The target is a terminase from Clostridium, or possibly one domain of it: MKQHVFPDMQFWIKAGDEIFQLPVNPASYEVNAPTMNKTIKIMNFGELSIKGNRALRTWSFSSFFPKQQYNFLEFVPSEPYWYVDILEKARTDKEVCRCVITGTPLNLQCTVEDFKWGEQDGSRDVYFTISFKEWRPLAGCEVRI

The starting design is an 86-residue minibinder: SKEDELQDKLLIEGGRGGPNAPYQLALLAYLPFKKRARVNRKVLRKLRKKYKNDKKMQKKIKEEFEQIEKMEKELKKKVEEEKKNQ

Backbone model:
Amino acid sequence: MKQHVFPDMQFWIKAGDEIFQLPVNPASYEVNAPTMNKTIKIMNFGELSIKGNRALRTWSFSSFFPKQQYNFLEFVPSEPYWYVDILEKARTDKEVCRCVITGTPLNLQCTVEDFKWGEQDGSRDVYFTISFKEWRPLAGCEVRI
Amino acid sequence: SKEDELQDKLLIEGGRGGPNAPYQLALLAYLPFKKRARVNRKVLRKLRKKYKNDKKMQKKIKEEFEQIEKMEKELKKKVEEEKKNQ
Repeated sequence: MKQHVFPDMQFWIKAGDEIFQLPVNPASYEVNAPTMNKTIKIMNFGELSIKGNRALRTWSFSSFFPKQQYNFLEFVPSEPYWYVDILEKARTDKEVCRCVITGTPLNLQCTVEDFKWGEQDGSRDVYFTISFKEWRPLAGCEVRI
Repeated sequence: SKEDELQDKLLIEGGRGGPNAPYQLALLAYLPFKKRARVNRKVLRKLRKKYKNDKKMQKKIKEEFEQIEKMEKELKKKVEEEKKNQ
């Protein structure tokens, strides 16, 4: 019996000249999308709230880069430190990346704001947590004097 | 470059999840790997010459060549499979 199948959720990152899929999906992610409103004080009229531009979104997730060829992997991953080197360079050089979670609105240009990684259990798997902040080009923005 | 522009398009459009997404994502797995494989083969050929008389190293190098060939072949097969389903 053939099922109609859309692609499973995939996490993709473009950083520098590299584009890769996370070999193990994070268990969860959360997007923070605050709105910046300002309150100004106007003489004789009191305070007003001015609706501000939408603040840049942030998101983070945790997973691992496997050293072992676990049965649940859908593809053979690169060496764990290959990913680490790419993401550390992206963080350090403040590269503009793209992060994509397929089938969701998260398909954004971004920068790596934080990247934590390390080995935990002797397996040589590298566990990580990464945080991104949305990046927007300045095109179409005007500087006010 | 043209290659970067194509990969960006595949990433953006494949991420949206339309009917072409499986093919676009298969290409996105294959094309960067093919580029890395070209570089990695070049490095392996240099190592093969450097360690010409080291039988252990020659065996490891051969295994790496075979692994690259296997993965490239599997990724290409996936691309052709998804193109047919498009």

All structures and binding effects described here come from computation, not measurement.

The site centres on target strands that present nonpolar Trp12, Ile19 and Val100 alongside Lys14 and Arg98. From the binder's first helix, Leu11 and Ile12 lie against this surface, and Asp8 forms a salt bridge with target Lys14. The second helix supplies Leu25, Leu28 and Arg36, while Met71 of the third meets target Val76 in a loop. Each variant is made from, and compared with, the current lead, initially the starting design.

## Variant 1: L11R+L28K+R36L

Binder Leu11 rests against target Trp12, Arg98 and Val100, and binder Leu28 against target Trp12 and Ile19. Binder Arg36 pairs with target Glu18 and touches target Trp82. The variant ranks far worse, and no reliable binding arrangement emerges. Burying charges on a nonpolar patch is a likely cost, though the three effects cannot be separated.

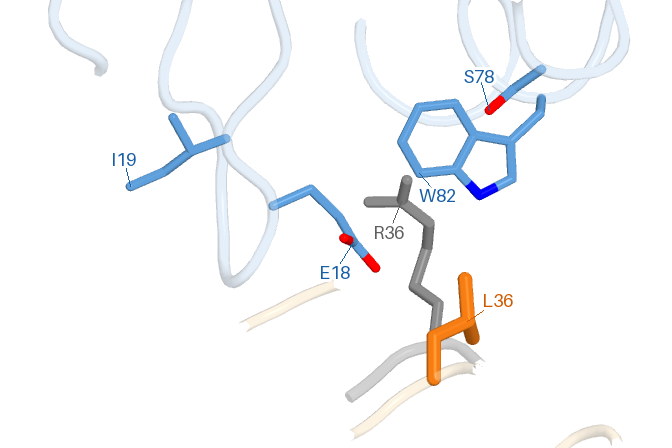
R36L, overlaid on the earlier pose, with the old side chain gray, the new one orange and target Glu18, Ile19, Ser78 and Trp82 blue. In every panel, a dashed line is a polar contact in that particular model; the text follows the consensus of the predictions, so the two can differ.

## Variant 2: N40D+V43Y+E64R

Asn40 and Val43 in the binder's second helix, and Glu64 in its third, make no steady contact with the target. This combination ranks better and becomes the current lead. The new residues form no lasting contacts either, so the interface does not explain the gain, and no single replacement can claim it.

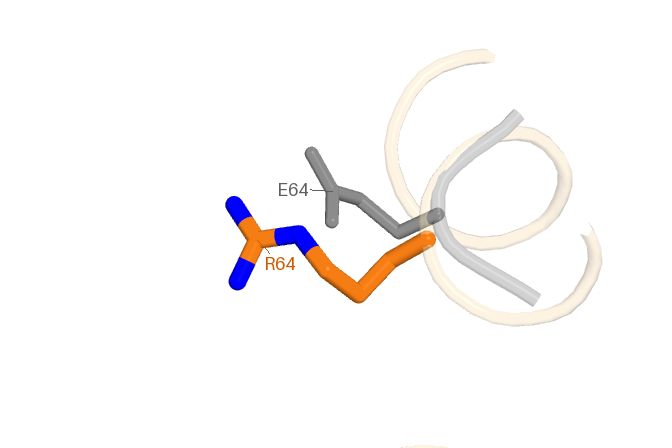
E64R, with no target residue near enough to draw.

## Variant 3: E74Q

The binder's Glu74, in the third helix, has no consistent partner on the target. Replacing it leaves the rank about the same, and the lead is kept. Glutamine is equally unengaged, suggesting that this charge matters little.

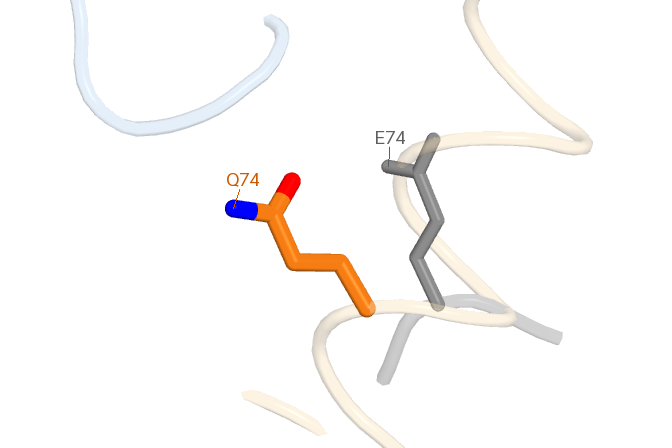
E74Q, with no target residue within drawing range.

## Variant 4: I12Y

Binder Ile12 leans on target Arg98 and makes a backbone hydrogen bond to target Asn107. With tyrosine, the design is predicted to bind more weakly. Both contacts survive, but a backbone hydrogen bond between binder Gly15 and target Gly103 disappears. The larger ring may shift the first helix enough to break it.

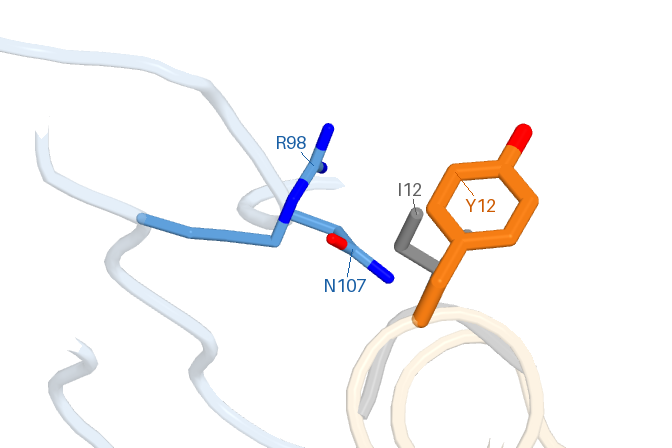
I12Y beside target Arg98 and Asn107.

## Variant 5: I12S

Serine now takes the place of binder Ile12, the neighbour of target Arg98. The variant is far inferior by the score and cannot be placed on the target with confidence. The stem of an arginine offers nonpolar surface, which a small, polar serine probably covers poorly.

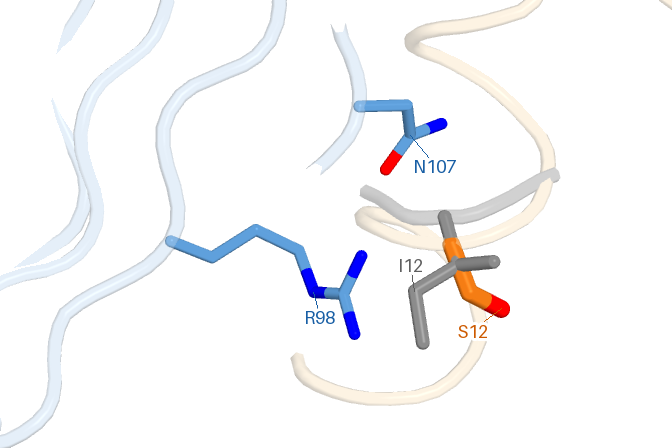
I12S, overlaid on the earlier pose, near target Arg98 and Asn107.

## Variant 6: L28Y

Leu28, in the binder's second helix, contacts target Trp12 and Ile19. Tyrosine here ranks far worse, with no dependable model of the complex. Its long, rigid ring and hydroxyl may not fit a space that accommodates leucine.

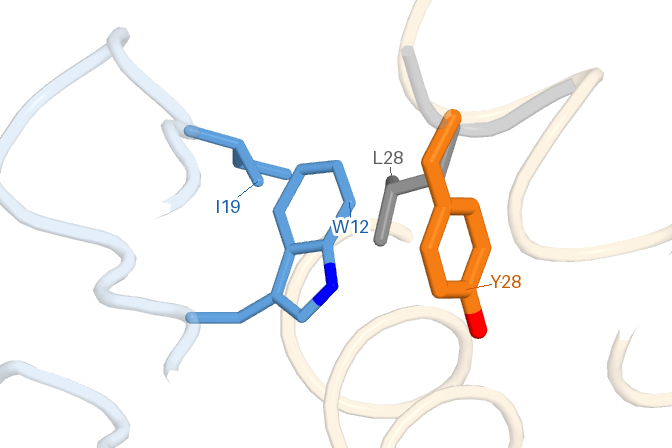
L28Y, overlaid on the earlier pose, near target Trp12 and Ile19.

## Variant 7: L11T

Binder Leu11 sits among target Trp12, Arg98 and Val100. Predicted binding is far weaker with threonine, and the binder's position becomes uncertain. Shorter and more polar, threonine probably leaves this hollow underfilled, and its branching near the backbone is also less suited to a helix.

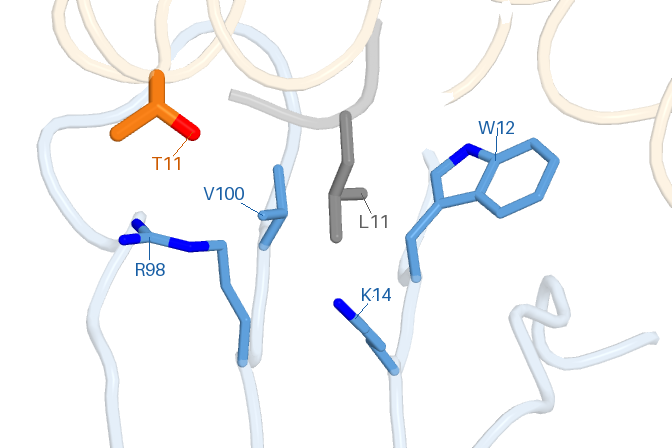
L11T, overlaid on the earlier pose, among target Trp12, Lys14, Arg98 and Val100.

## Variant 8: L11K

The same binder leucine, in contact with target Trp12, Arg98 and Val100, becomes lysine. This variant ranks far worse. The binder adopts a different pose, in which its Lys11 forms a salt bridge with target Glu74. The original hollow, nonpolar and bordered by arginine, presumably disfavors a positive charge. A new salt bridge need not signal a better interface.

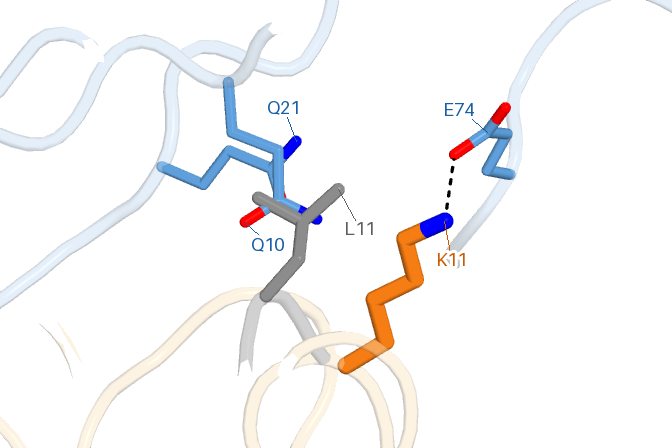
L11K, with the old binder overlaid on the new pose, near target Gln10, Gln21 and Glu74.

## Variant 9: Q7F+G15I+L28D

Binder Gln7 grazes target Ile19, binder Gly15 bonds backbone to backbone with target Gly103, and binder Leu28 meets target Trp12 and Ile19. By the score the variant is far inferior, and it yields no trustworthy pose. Isoleucine may crowd the close backbone approach, and aspartate may put charge against nonpolar surface, but neither effect is isolated.

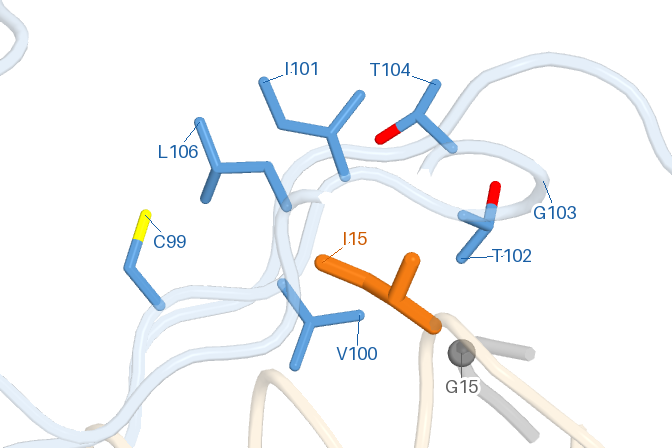
G15I, overlaid on the earlier pose, near target Val100, Thr102, Gly103 and their neighbours.

## Variant 10: Q7S+I12K+M71L

The binder's Gln7 lightly touches target Ile19, its Ile12 lies on target Arg98, and its Met71 reaches target Val76. Together the replacements rank far worse, leaving the binding mode unresolved. Repulsion between the new lysine and target Arg98 is plausible, although the other changes may contribute.

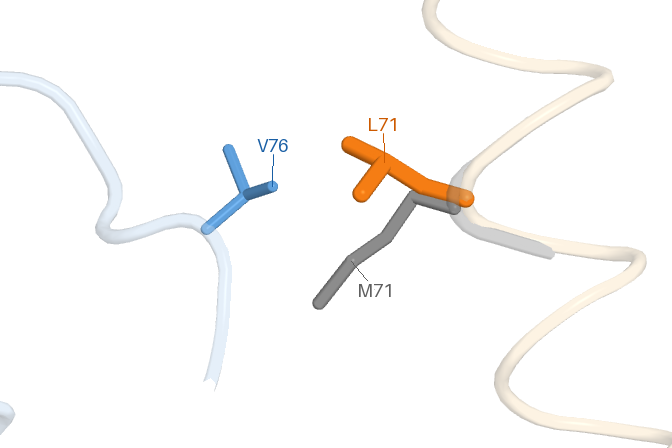
M71L, overlaid on the earlier pose, beside target Val76.

## Variant 11: P32V

Pro32 lies in the binder's second helix, without a steady target contact. With valine, the design is predicted to bind far more tightly and becomes the current lead.

Binder Val32 now packs against target Ile19, which binder Leu28 no longer does. Binder Lys35 gains a hydrogen bond to the backbone of target Asp17, and binder Asp4 is no longer close to that residue's like charge. Proline lacks the amide hydrogen that helical bonding requires, so valine may both regularize the helix and add nonpolar contact.

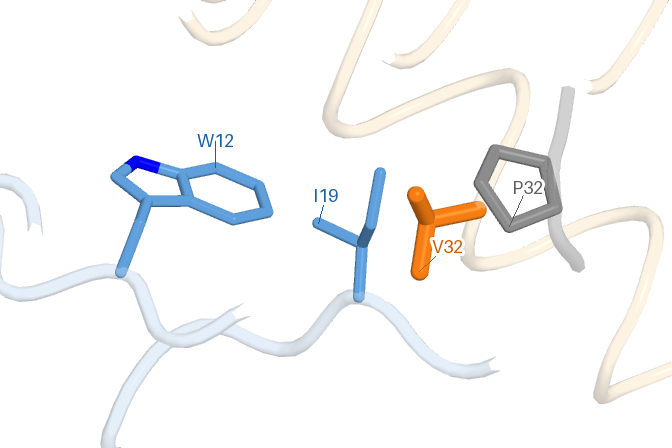
P32V beside target Trp12 and Ile19.

## Variant 12: I12T+R64M+K78G

In the new lead, binder Ile12 still engages target Arg98 and Asn107. In the binder's third helix, Arg64 brushes target Val76 and Lys78 has no regular partner. The variant ranks far worse and gives no convincing complex. Losing Ile12 is a likely cause, given the single replacements there, though glycine could also loosen the third helix.

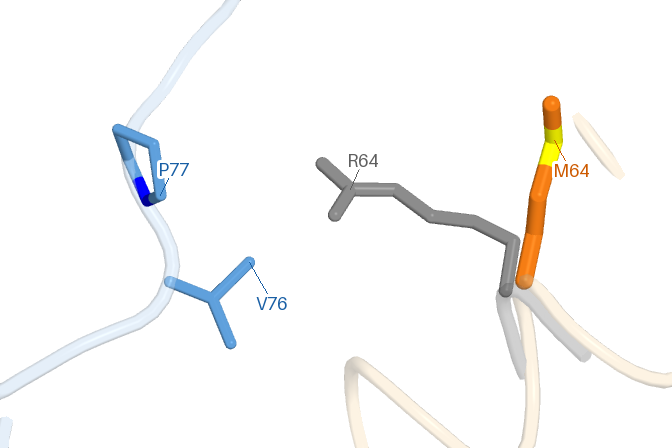
R64M, overlaid on the earlier pose, near target Val76 and Pro77.

## Variant 13: R16A+L25R+A26D

Binder Arg16 just reaches target Asn107, binder Leu25 rests on target Thr102, and binder Ala26 has no stable contact. The result is inferior by the score. Ala16 and Arg25 keep their predecessors' contacts and Asp26 gains none, so the contacts leave the decline unexplained.

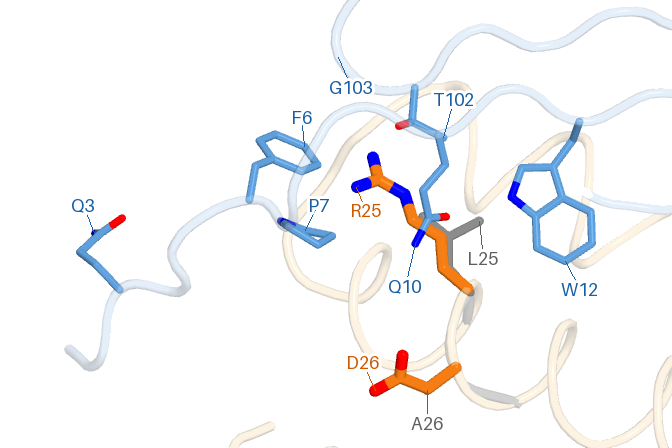
L25R+A26D, with nearby target residues including Gln10, Trp12, Thr102 and Gly103.

## Variant 14: R16T+A29Y+R36Q

In the current lead, binder Arg16 skims target Asn107, binder Ala29 touches target Trp12, and binder Arg36 hydrogen-bonds to target Ser78. This combination is predicted to bind far more weakly.

Binder Thr16 keeps the marginal contact, while binder Tyr29 reaches both target Trp12 and Phe75, and binder Leu28 regains target Ile19. Binder Gln36, however, has no steady partner. The lost hydrogen bond, or strain from fitting in the ring, may outweigh the added packing.

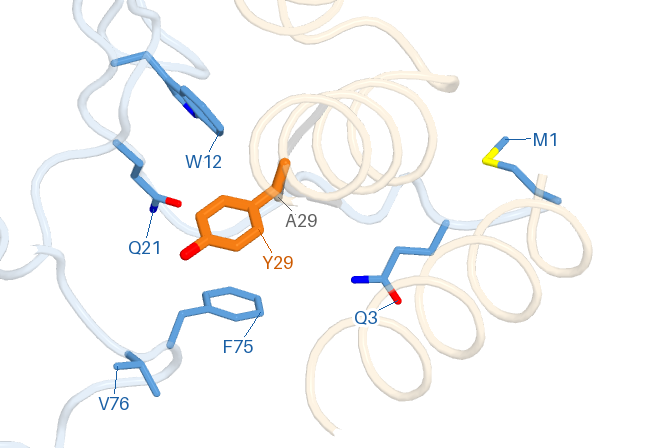
A29Y among target residues including Trp12, Phe75 and Val76.

## Variant 15: L25P+V32Y+R64I

The binder's Leu25 and Val32 lie against target Thr102 and Ile19 respectively, and its Arg64 is in slight contact with target Val76. The variant ranks far worse, with no credible placement. Proline may disrupt the second helix and tyrosine may overfill valine's place, but their shares are unknown.

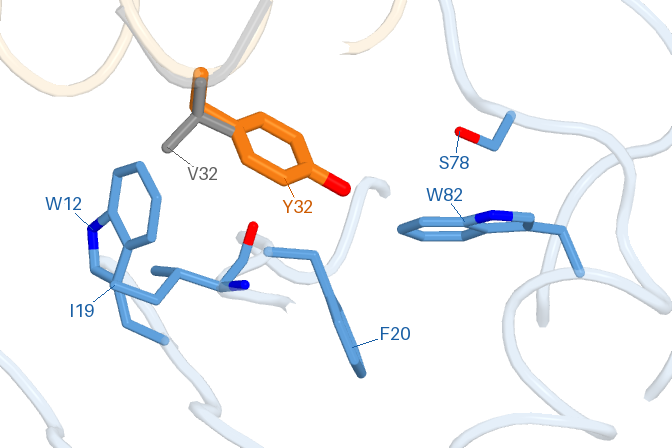
V32Y, overlaid on the earlier pose, near target Trp12, Ile19, Phe20, Ser78 and Trp82.

## Variant 16: V39K

Val39, in the binder's second helix, makes no persistent contact with the target. The variant ranks about level with the current lead and is not carried forward. Binder Lys39 does form a salt bridge with target Glu18, but such a pair may only repay the cost of shedding water and ordering a flexible side chain.

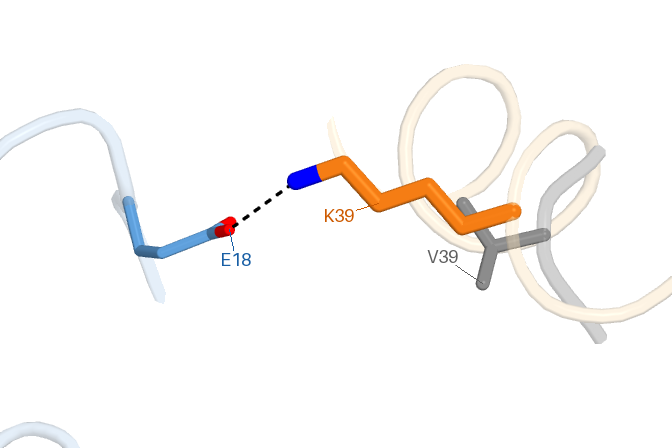
V39K beside target Glu18.

## The resulting design

The best design overall is variant 11, which carries P32V+N40D+V43Y+E64R and ranks far better than the start.

Its sequence is: SKEDELQDKLLIEGGRGGPNAPYQLALLAYLVFKKRARVDRKYLRKLRKKYKNDKKMQKKIKERFEQIEKMEKELKKKVEEEKKNQ

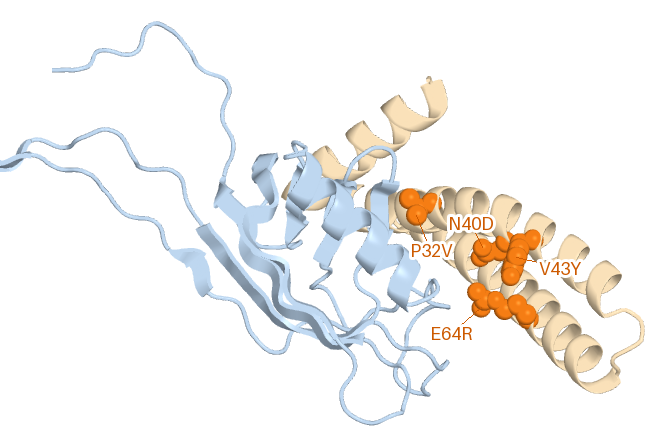
The final complex, with the target pale blue, the binder pale orange and side chains that differ from the start as orange spheres.

## What the target asks of a binder

The predictions favor medium-sized aliphatic side chains over target Trp12, Ile19, Arg98 and Val100. Binder Leu11 touches all four in the final model, while binder Ile12 covers target Arg98, binder Leu28 target Trp12, and binder Val32 target Ile19. Single replacements support each of these choices.

Around this core, the favored design has polar links from binder Asp8, Lys35 and Arg36 to target Lys14, the Asp17 backbone and Ser78, respectively. Binder Leu25 adds packing with target Thr102, binder Ala29 with target Trp12, and binder Met71 with target Phe75 and Val76. None of these binder positions is varied alone, so their requirements are less certain.

The predictions argue against charged or small polar residues at binder positions 11 and 12, tyrosine at 12 or 28, and proline at 32. Extra contacts, whether aromatic packing or a salt bridge, do not by themselves ensure a higher rank. What the models appear to reward most is a close nonpolar fit presented on regular helices.